Designing a minibinder for acyl carrier protein

The surface this minibinder covers on its target, an acyl carrier protein from Bacillota, runs along one helix, through the following loop and onto a short helical segment. The binder itself is a helical protein of 77 residues. Every structure and binding effect described here is computed, and none is measured.

Target sequence: MEFDKIKSIISEVLSIDADGITEETTFVDDLGADSLDIFQIIMAIEEEFEIEIPTEEAEKITTVGDAVEQIKKAL

Starting binder: SRRALQREVYSIIQRLRDTLRRGGSPEEALAILAELARIPGLAPIVEPFARRVAGGRANEATLADAMKKVLRLARDQ

Folding the sequences together gives this model.
């Protein structure tokens, strides 16, 4: 359920089909995102889950799994 | 609100990125940068980058560095 929401956010920000996304999927290499796209995804996640990811941790996010881990830490 | 400010900043940065990618004029880029400079706290970061744009020395790489700093400030406010 929560992962489905994350995939929807990624699909909308990047204008891609998110069906093949796993926690190991990288934003840059696998999905073609740049750093600005990643911040937009993080901001959308923060809004969706009503959490705040520290900026230093947000800058380290490389994979979808990294984003999931930040959600778990903030909940 | 903080979220609305972040969305506005991101939207402006996206327009700037798109303009530079398509080879838009310095005048177009400077107009977009003026929108960022009106946001409280951002002018000190935006002004040095605007000078590089006016001098024809801005590209996507220097944009990414400057805009990362802008996004960091917007998130920390």
């Amino acid at each position: 359920m929560e992962f489905d929401k994350i995939k929807s956010i990624i699909s909308e920000v990047l204008s891609i089909d998110a069906d093949g996304i796993t926690e190991e999927t990288t934003f840059v290499d696998d999905l073609g995102a740049d750093s600005l796209d990643i911040f937009q995804i993080i901001m959308a996640i923060e809004e969706e889950f009503e959490i705040e990811i520290p900026t230093e941790e947000a800058e380290k996010i490389t994979t979808v799994g990294d984003a999931v881990e930040q959600i778990k830490k903030a909940l | 609100s903080r979220r609305a400010l972040q969305r506005e900043v991101y939207s402006i940065i996206q327009r700037l990125r798109d303009t530079l990618r398509r080879g838009g004029s310095p005048e177009e880029a400077l107009a977009i940068l003026a929108e960022l400079a009106r946001i409280p706290g951002l002018a000190p970061i935006v002004e040095p980058f605007a000078r590089r744009v006016a001098g024809g020395r801005a590209n996507e790489a220097t944009l990414a560095d400057a805009m990362k700093k802008v996004l960091r400030l917007a998130r920390d406010q």

Each trial makes one replacement in the working design, meaning the best binder so far, and is judged against it. At the outset, the prediction cannot place the binder on the target with confidence.

1. Q: The binder's Gln6 lies in helix 1, with no contacts we can trust. With glycine in place of Gln6, is binding predicted to be more or less avid? A: Less avid, it seems. The placement stays uncertain, so contacts offer no explanation, though flexible glycine may destabilize the helix. Gln6 stays.

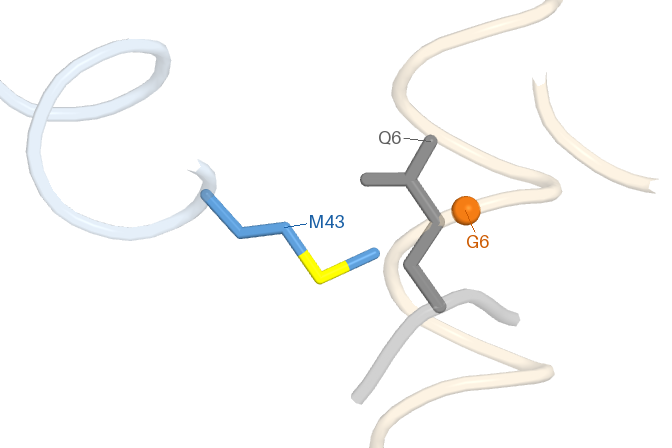
Glycine in place of Gln6 is shown with target Met43, with the old side chain gray, the new one orange and target residues blue. Dashes in these pictures mark polar contacts in a single prediction; the discussion ignores those that don't recur across predictions.

2. Q: The binder's Arg75, in helix 4, has no reliable partners either. Can tyrosine in place of Arg75 be regarded as beneficial for engaging the target? A: No, it is predicted to be detrimental. No dependable pose emerges, but giving up a positive charge may be costly against so acidic a protein.

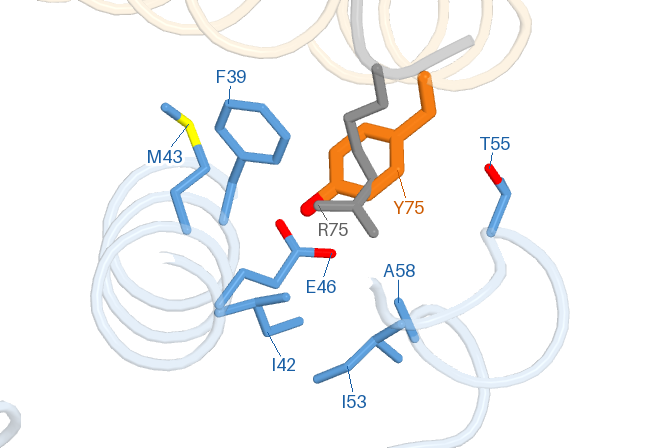
Tyrosine in place of Arg75 is shown with target residues including Phe39, Glu46 and Ile53.

3. Q: With methionine in place of the same Arg75, does the variant gain or lose affinity relative to the working design? A: It loses predicted affinity. The complex remains unresolved, so we can only infer that a long, flexible chain does not make up for arginine's polar tip.

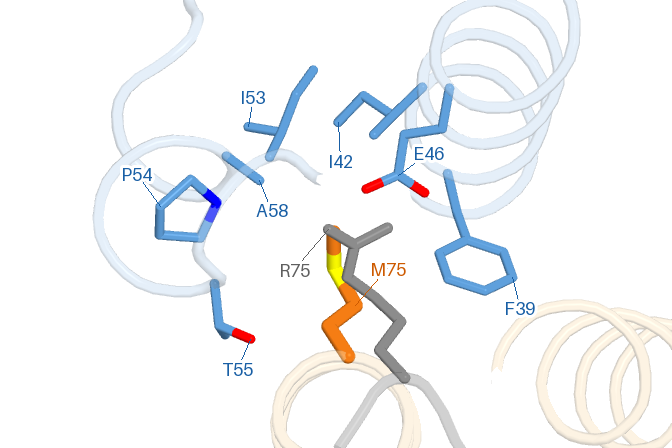
Methionine in place of Arg75 is shown with target residues including Phe39, Glu46 and Thr55.

4. Q: The partners of the binder's Arg7, in helix 1, are also unknown. With tyrosine in place of Arg7, is binding more or less avid? A: Less avid, the prediction says. Lost positive charge may again matter, though there is no trustworthy pose to check.

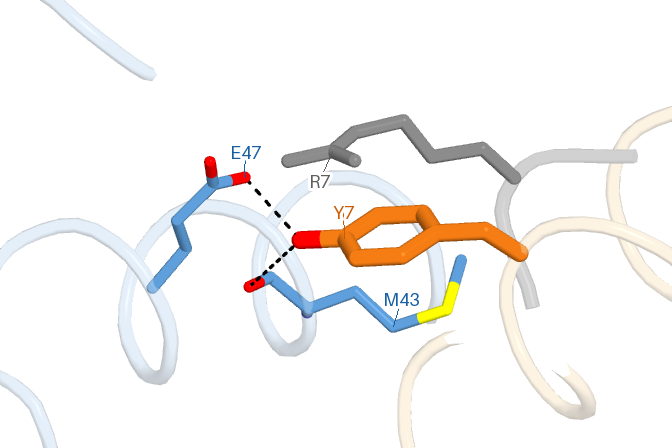
Tyrosine in place of Arg7 is shown with target Met43 and Glu47.

5. Q: The binder's Asp76 sits at the end of helix 4, its contacts uncertain. Can glutamine in place of Asp76 be considered beneficial? A: No, it is predicted to be inconsequential. Removing this negative charge leaves the placement unsettled, and the starting sequence remains the working design.

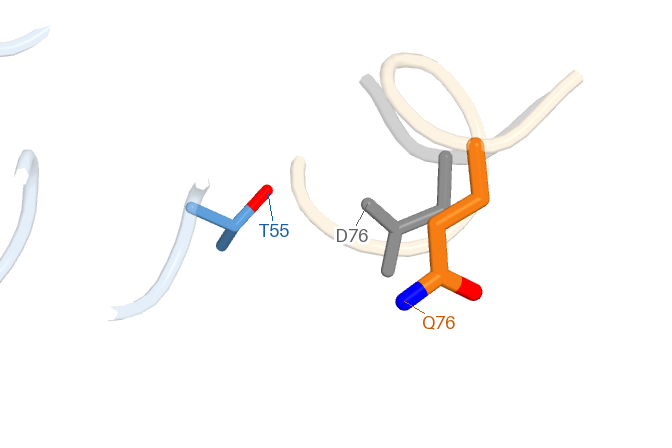
Glutamine in place of Asp76 is shown with target Thr55.

6. Q: The binder's Tyr10, in helix 1, likewise has no assignable contacts. Does valine in place of Tyr10 gain or lose affinity? A: It gains predicted affinity. The binder now takes a well-defined position, with Val10 nestled against target Leu36, Phe39 and Gln40. A compact hydrophobic side chain probably fits where the bulky ring keeps the helices apart. Val10 enters the working design.

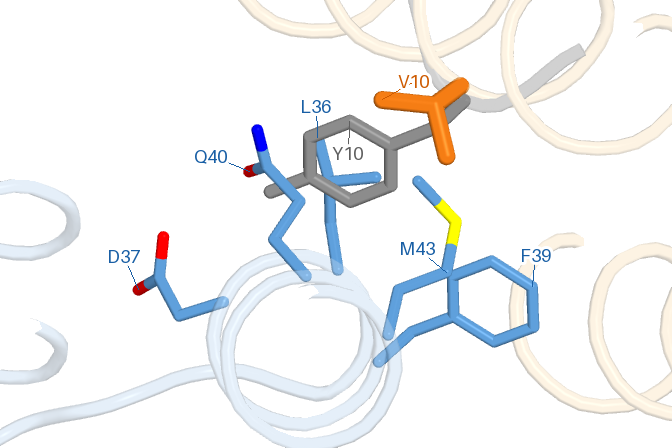
Valine in place of Tyr10 is shown with target residues including Leu36, Phe39 and Gln40.

7. Q: The binder's Arg17, in helix 1, rests against target Asp34 and Leu36 and forms salt bridges with Asp34 and Asp37. With lysine in place of Arg17, is binding more or less avid? A: Apparently neither; computed binding looks unchanged. Lysine keeps only the bridge to Asp34, while binder Gln14 loses target Leu36 and binder Arg21 loses its bridge to Asp34. A positive charge here may be enough. Arg17 stays.

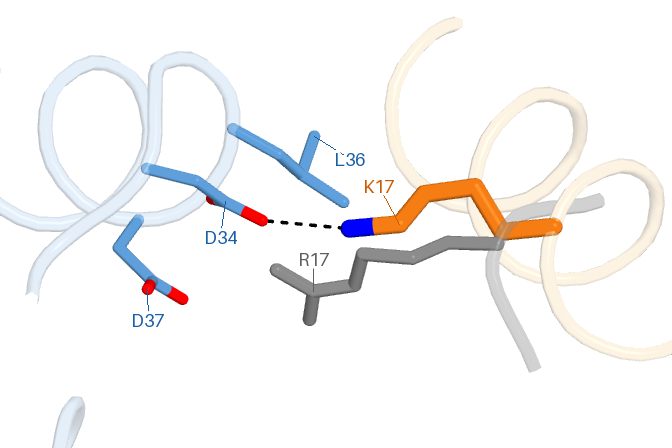
Lysine in place of Arg17 is shown with target Asp34, Leu36 and Asp37.

8. Q: The binder's Arg75 now lies against target Phe39, forms a salt bridge with Glu46 and hydrogen-bonds to the backbone of Ile53. Can leucine in place of Arg75 be regarded as beneficial? A: No, it is predicted to be severely detrimental. The binder can no longer be placed reliably, probably because leucine supplies neither polar interaction.

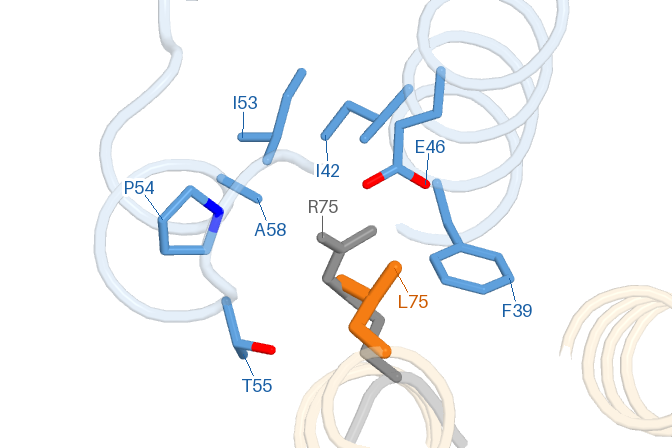
Leucine in place of Arg75 is shown with target residues including Phe39, Glu46 and Ile53.

9. Q: Return to the binder's Arg17, paired with target Asp34 and Asp37. Does methionine in place of Arg17 gain or lose affinity? A: It loses modelled affinity, and the pose becomes uncertain. Since lysine is tolerated and neutral methionine is not, charge seems to be what these aspartates call for.

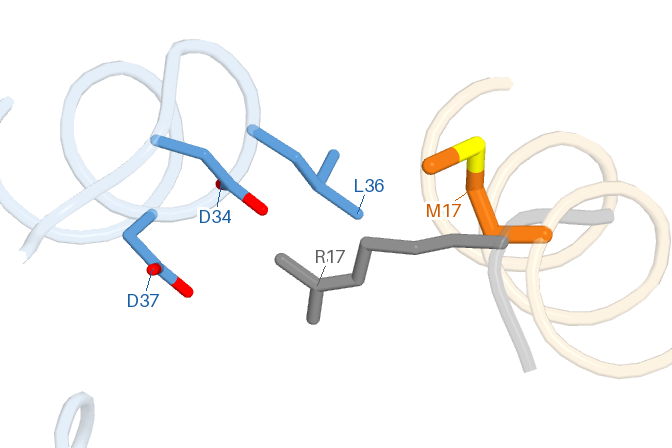
Methionine in place of Arg17 is shown with target Asp34, Leu36 and Asp37.

10. Q: Consider again the binder's Arg75, with its links to target Phe39, Glu46 and Ile53. With valine in place of Arg75, is binding more or less avid? A: Far less avid in the prediction, with no credible placement. Short, nonpolar valine presumably can neither reach nor satisfy the polar partners.

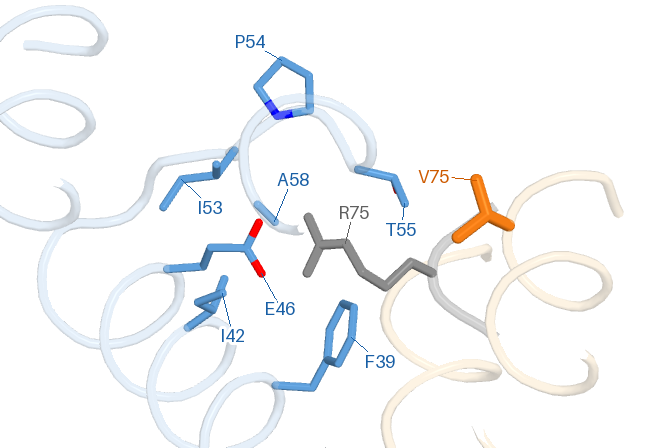
Valine in place of Arg75 is shown with target residues including Phe39, Glu46 and Ile53.

11. Q: The binder's Arg3, early in helix 1, only grazes target Glu46, Glu47 and Ile51. Can glutamine in place of Arg3 be considered beneficial? A: No, it is predicted to be strongly detrimental, and confidence in the pose disappears. Such light contacts do not explain so large a loss. Attraction to the nearby glutamates, which needs no tight packing, may be responsible.

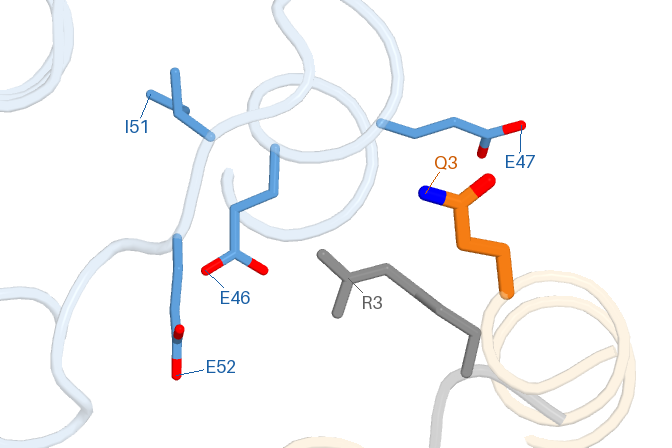
Glutamine in place of Arg3 is shown with target Glu46, Glu47, Ile51 and Glu52.

12. Q: The binder's Ala64, in helix 4, makes no consistent contact with the target. Does aspartate in place of Ala64 gain or lose affinity? A: It gains a great deal of predicted affinity. Asp64 hydrogen-bonds to both the backbone and side chain of target Ser35, while binder Met67 now meets target Leu36 and binder Arg75 meets target Thr55. Ser35 begins a helix, where exposed backbone NH groups welcome a carboxylate, and this probably outweighs repulsion from nearby target Asp34. Asp64 joins Val10 in the working design.

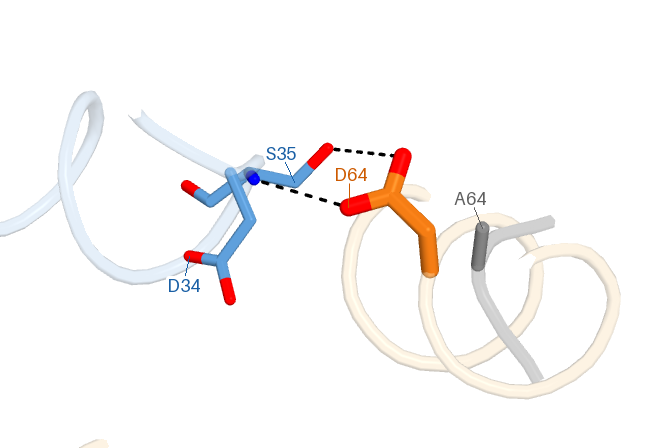
Aspartate in place of Ala64 is shown with target Asp34 and Ser35.

13. Q: The binder's Lys68, a turn further along helix 4, just brushes target Ser35. With leucine in place of Lys68, is binding more or less avid? A: Much less avid, as modelled. Leucine also brushes Ser35, binder Gln6 gains contact with target Met43, binder Arg75 hydrogen-bonds to target Thr55, and binder Asp64 no longer crowds target Asp34. None of this explains the loss. Perhaps lysine's charge offsets the neighbouring acids.

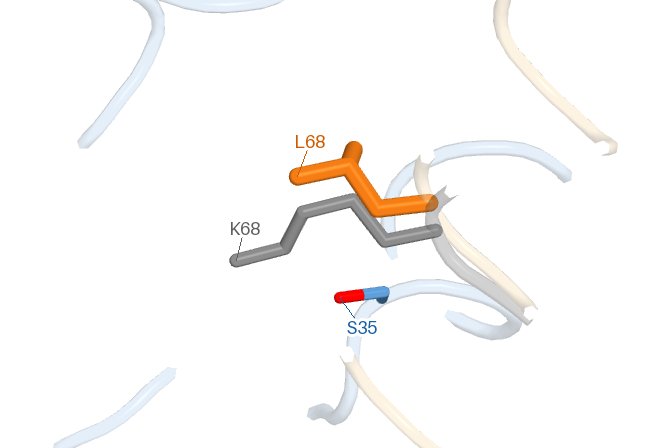
Leucine in place of Lys68 is shown with target Ser35.

14. Q: The binder's Ile13, in helix 1, leans on target Leu36. Can glutamate in place of Ile13 be regarded as beneficial? A: No, it is predicted to be highly detrimental, leaving no reliable pose. The likely cause is a negative charge set against a hydrophobic side chain, close to the target's aspartates.

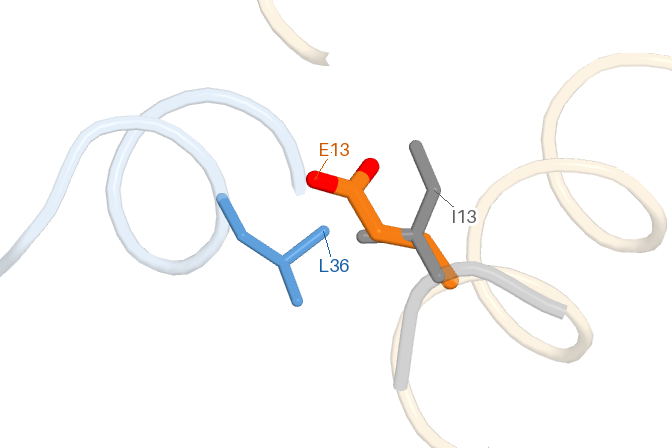
Glutamate in place of Ile13 is shown with target Leu36.

15. Q: The binder's Leu71, in helix 4, sits against target Leu36 and Phe39. Does phenylalanine in place of Leu71 gain or lose affinity? A: It loses computed affinity. The ring keeps both partners and also reaches target Ser35, so lost contact is not the explanation. It may simply be too bulky for this spot.

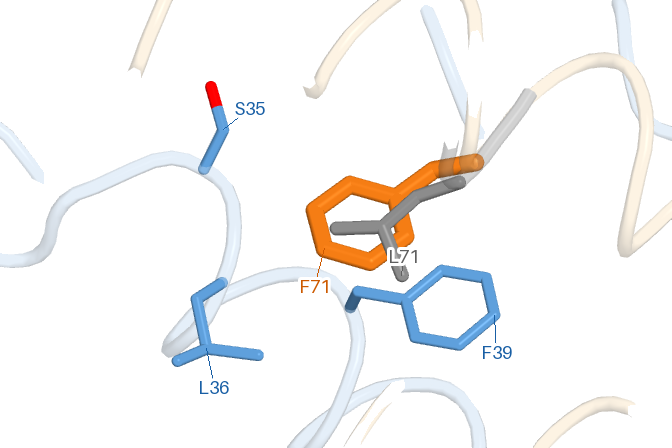
Phenylalanine in place of Leu71 is shown with target Ser35, Leu36 and Phe39.

16. Q: The binder's Arg75 now touches target Phe39, Thr55 and Ala58, besides its bonds to Glu46 and the Ile53 backbone. With histidine in place of Arg75, is binding more or less avid? A: Apparently neither; predicted binding is about the same. Histidine lies against Phe39 and Thr55 and hydrogen-bonds to Glu46, Thr55 and the Ile53 backbone, while binder Gln6 picks up target Met43. Well-placed hydrogen bonds seem able to stand in for the salt bridge. Arg75 stays.

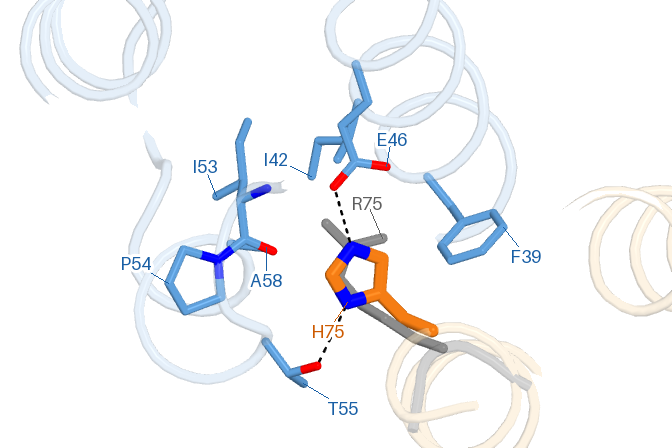
Histidine in place of Arg75 is shown with target residues including Phe39, Glu46, Ile53 and Thr55.

17. Q: Look again at the binder's Ile13, resting on target Leu36. Can leucine in place of Ile13 be considered beneficial? A: Yes, it is predicted to be beneficial. Leucine keeps the contact with Leu36, and binder Gln14 gains a hydrogen bond to target Gln40. The position stays hydrophobic, and leucine's branching may suit both the helix and its partner better. Leu13 is carried forward.

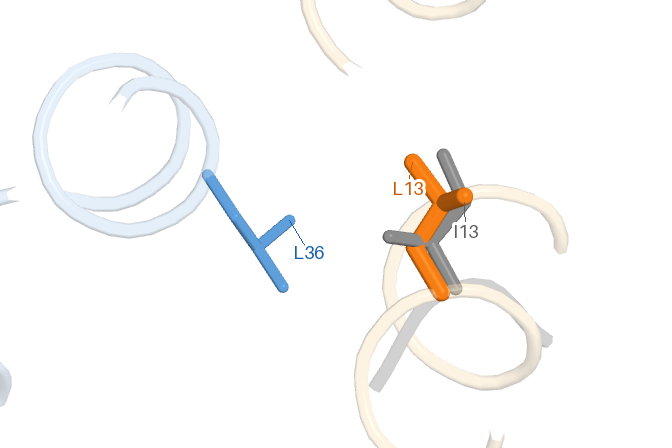
Leucine in place of Ile13 is shown with target Leu36.

The best design overall has valine in place of Tyr10, leucine in place of Ile13 and aspartate in place of Ala64. It is predicted to bind far better than the start, with a confidently modelled interface.

Final binder: SRRALQREVVSILQRLRDTLRRGGSPEEALAILAELARIPGLAPIVEPFARRVAGGRANEATLDDAMKKVLRLARDQ

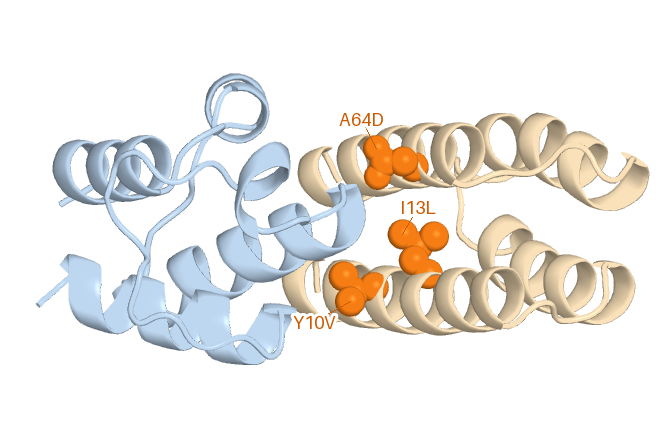
The whole final complex is shown with the target pale blue, the binder pale orange and the side chains that differ from the start as orange spheres.

What, then, does this target want from a binder? At the centre, the predictions favor modestly sized aliphatic side chains over target Leu36 and Phe39. Binder Val10 and Leu71 touch both, while Leu13 and Met67 add to the cover on Leu36.

Around that centre, they favor positive charge facing the target's acids. Binder Arg17 and Arg21 pair with target Asp34, and lysine serves about as well at position 17. Binder Arg2, Arg3, Arg7 and Arg72 pair with target Glu52, Glu46, Glu47 and Glu59, respectively. Two polar anchors complete the modelled interface: aspartate at binder position 64 for target Ser35, and arginine or histidine at position 75 for target Glu46 and the Ile53 backbone.

The predictions argue against large aromatic rings at binder positions 10 and 71, an acid at 13, glycine at 6, and tyrosine or nonpolar side chains at 75. They also disfavor the neutral replacements tried at binder Arg3, Arg7, Arg17 and Lys68, even where the charged side chain hardly touches the target.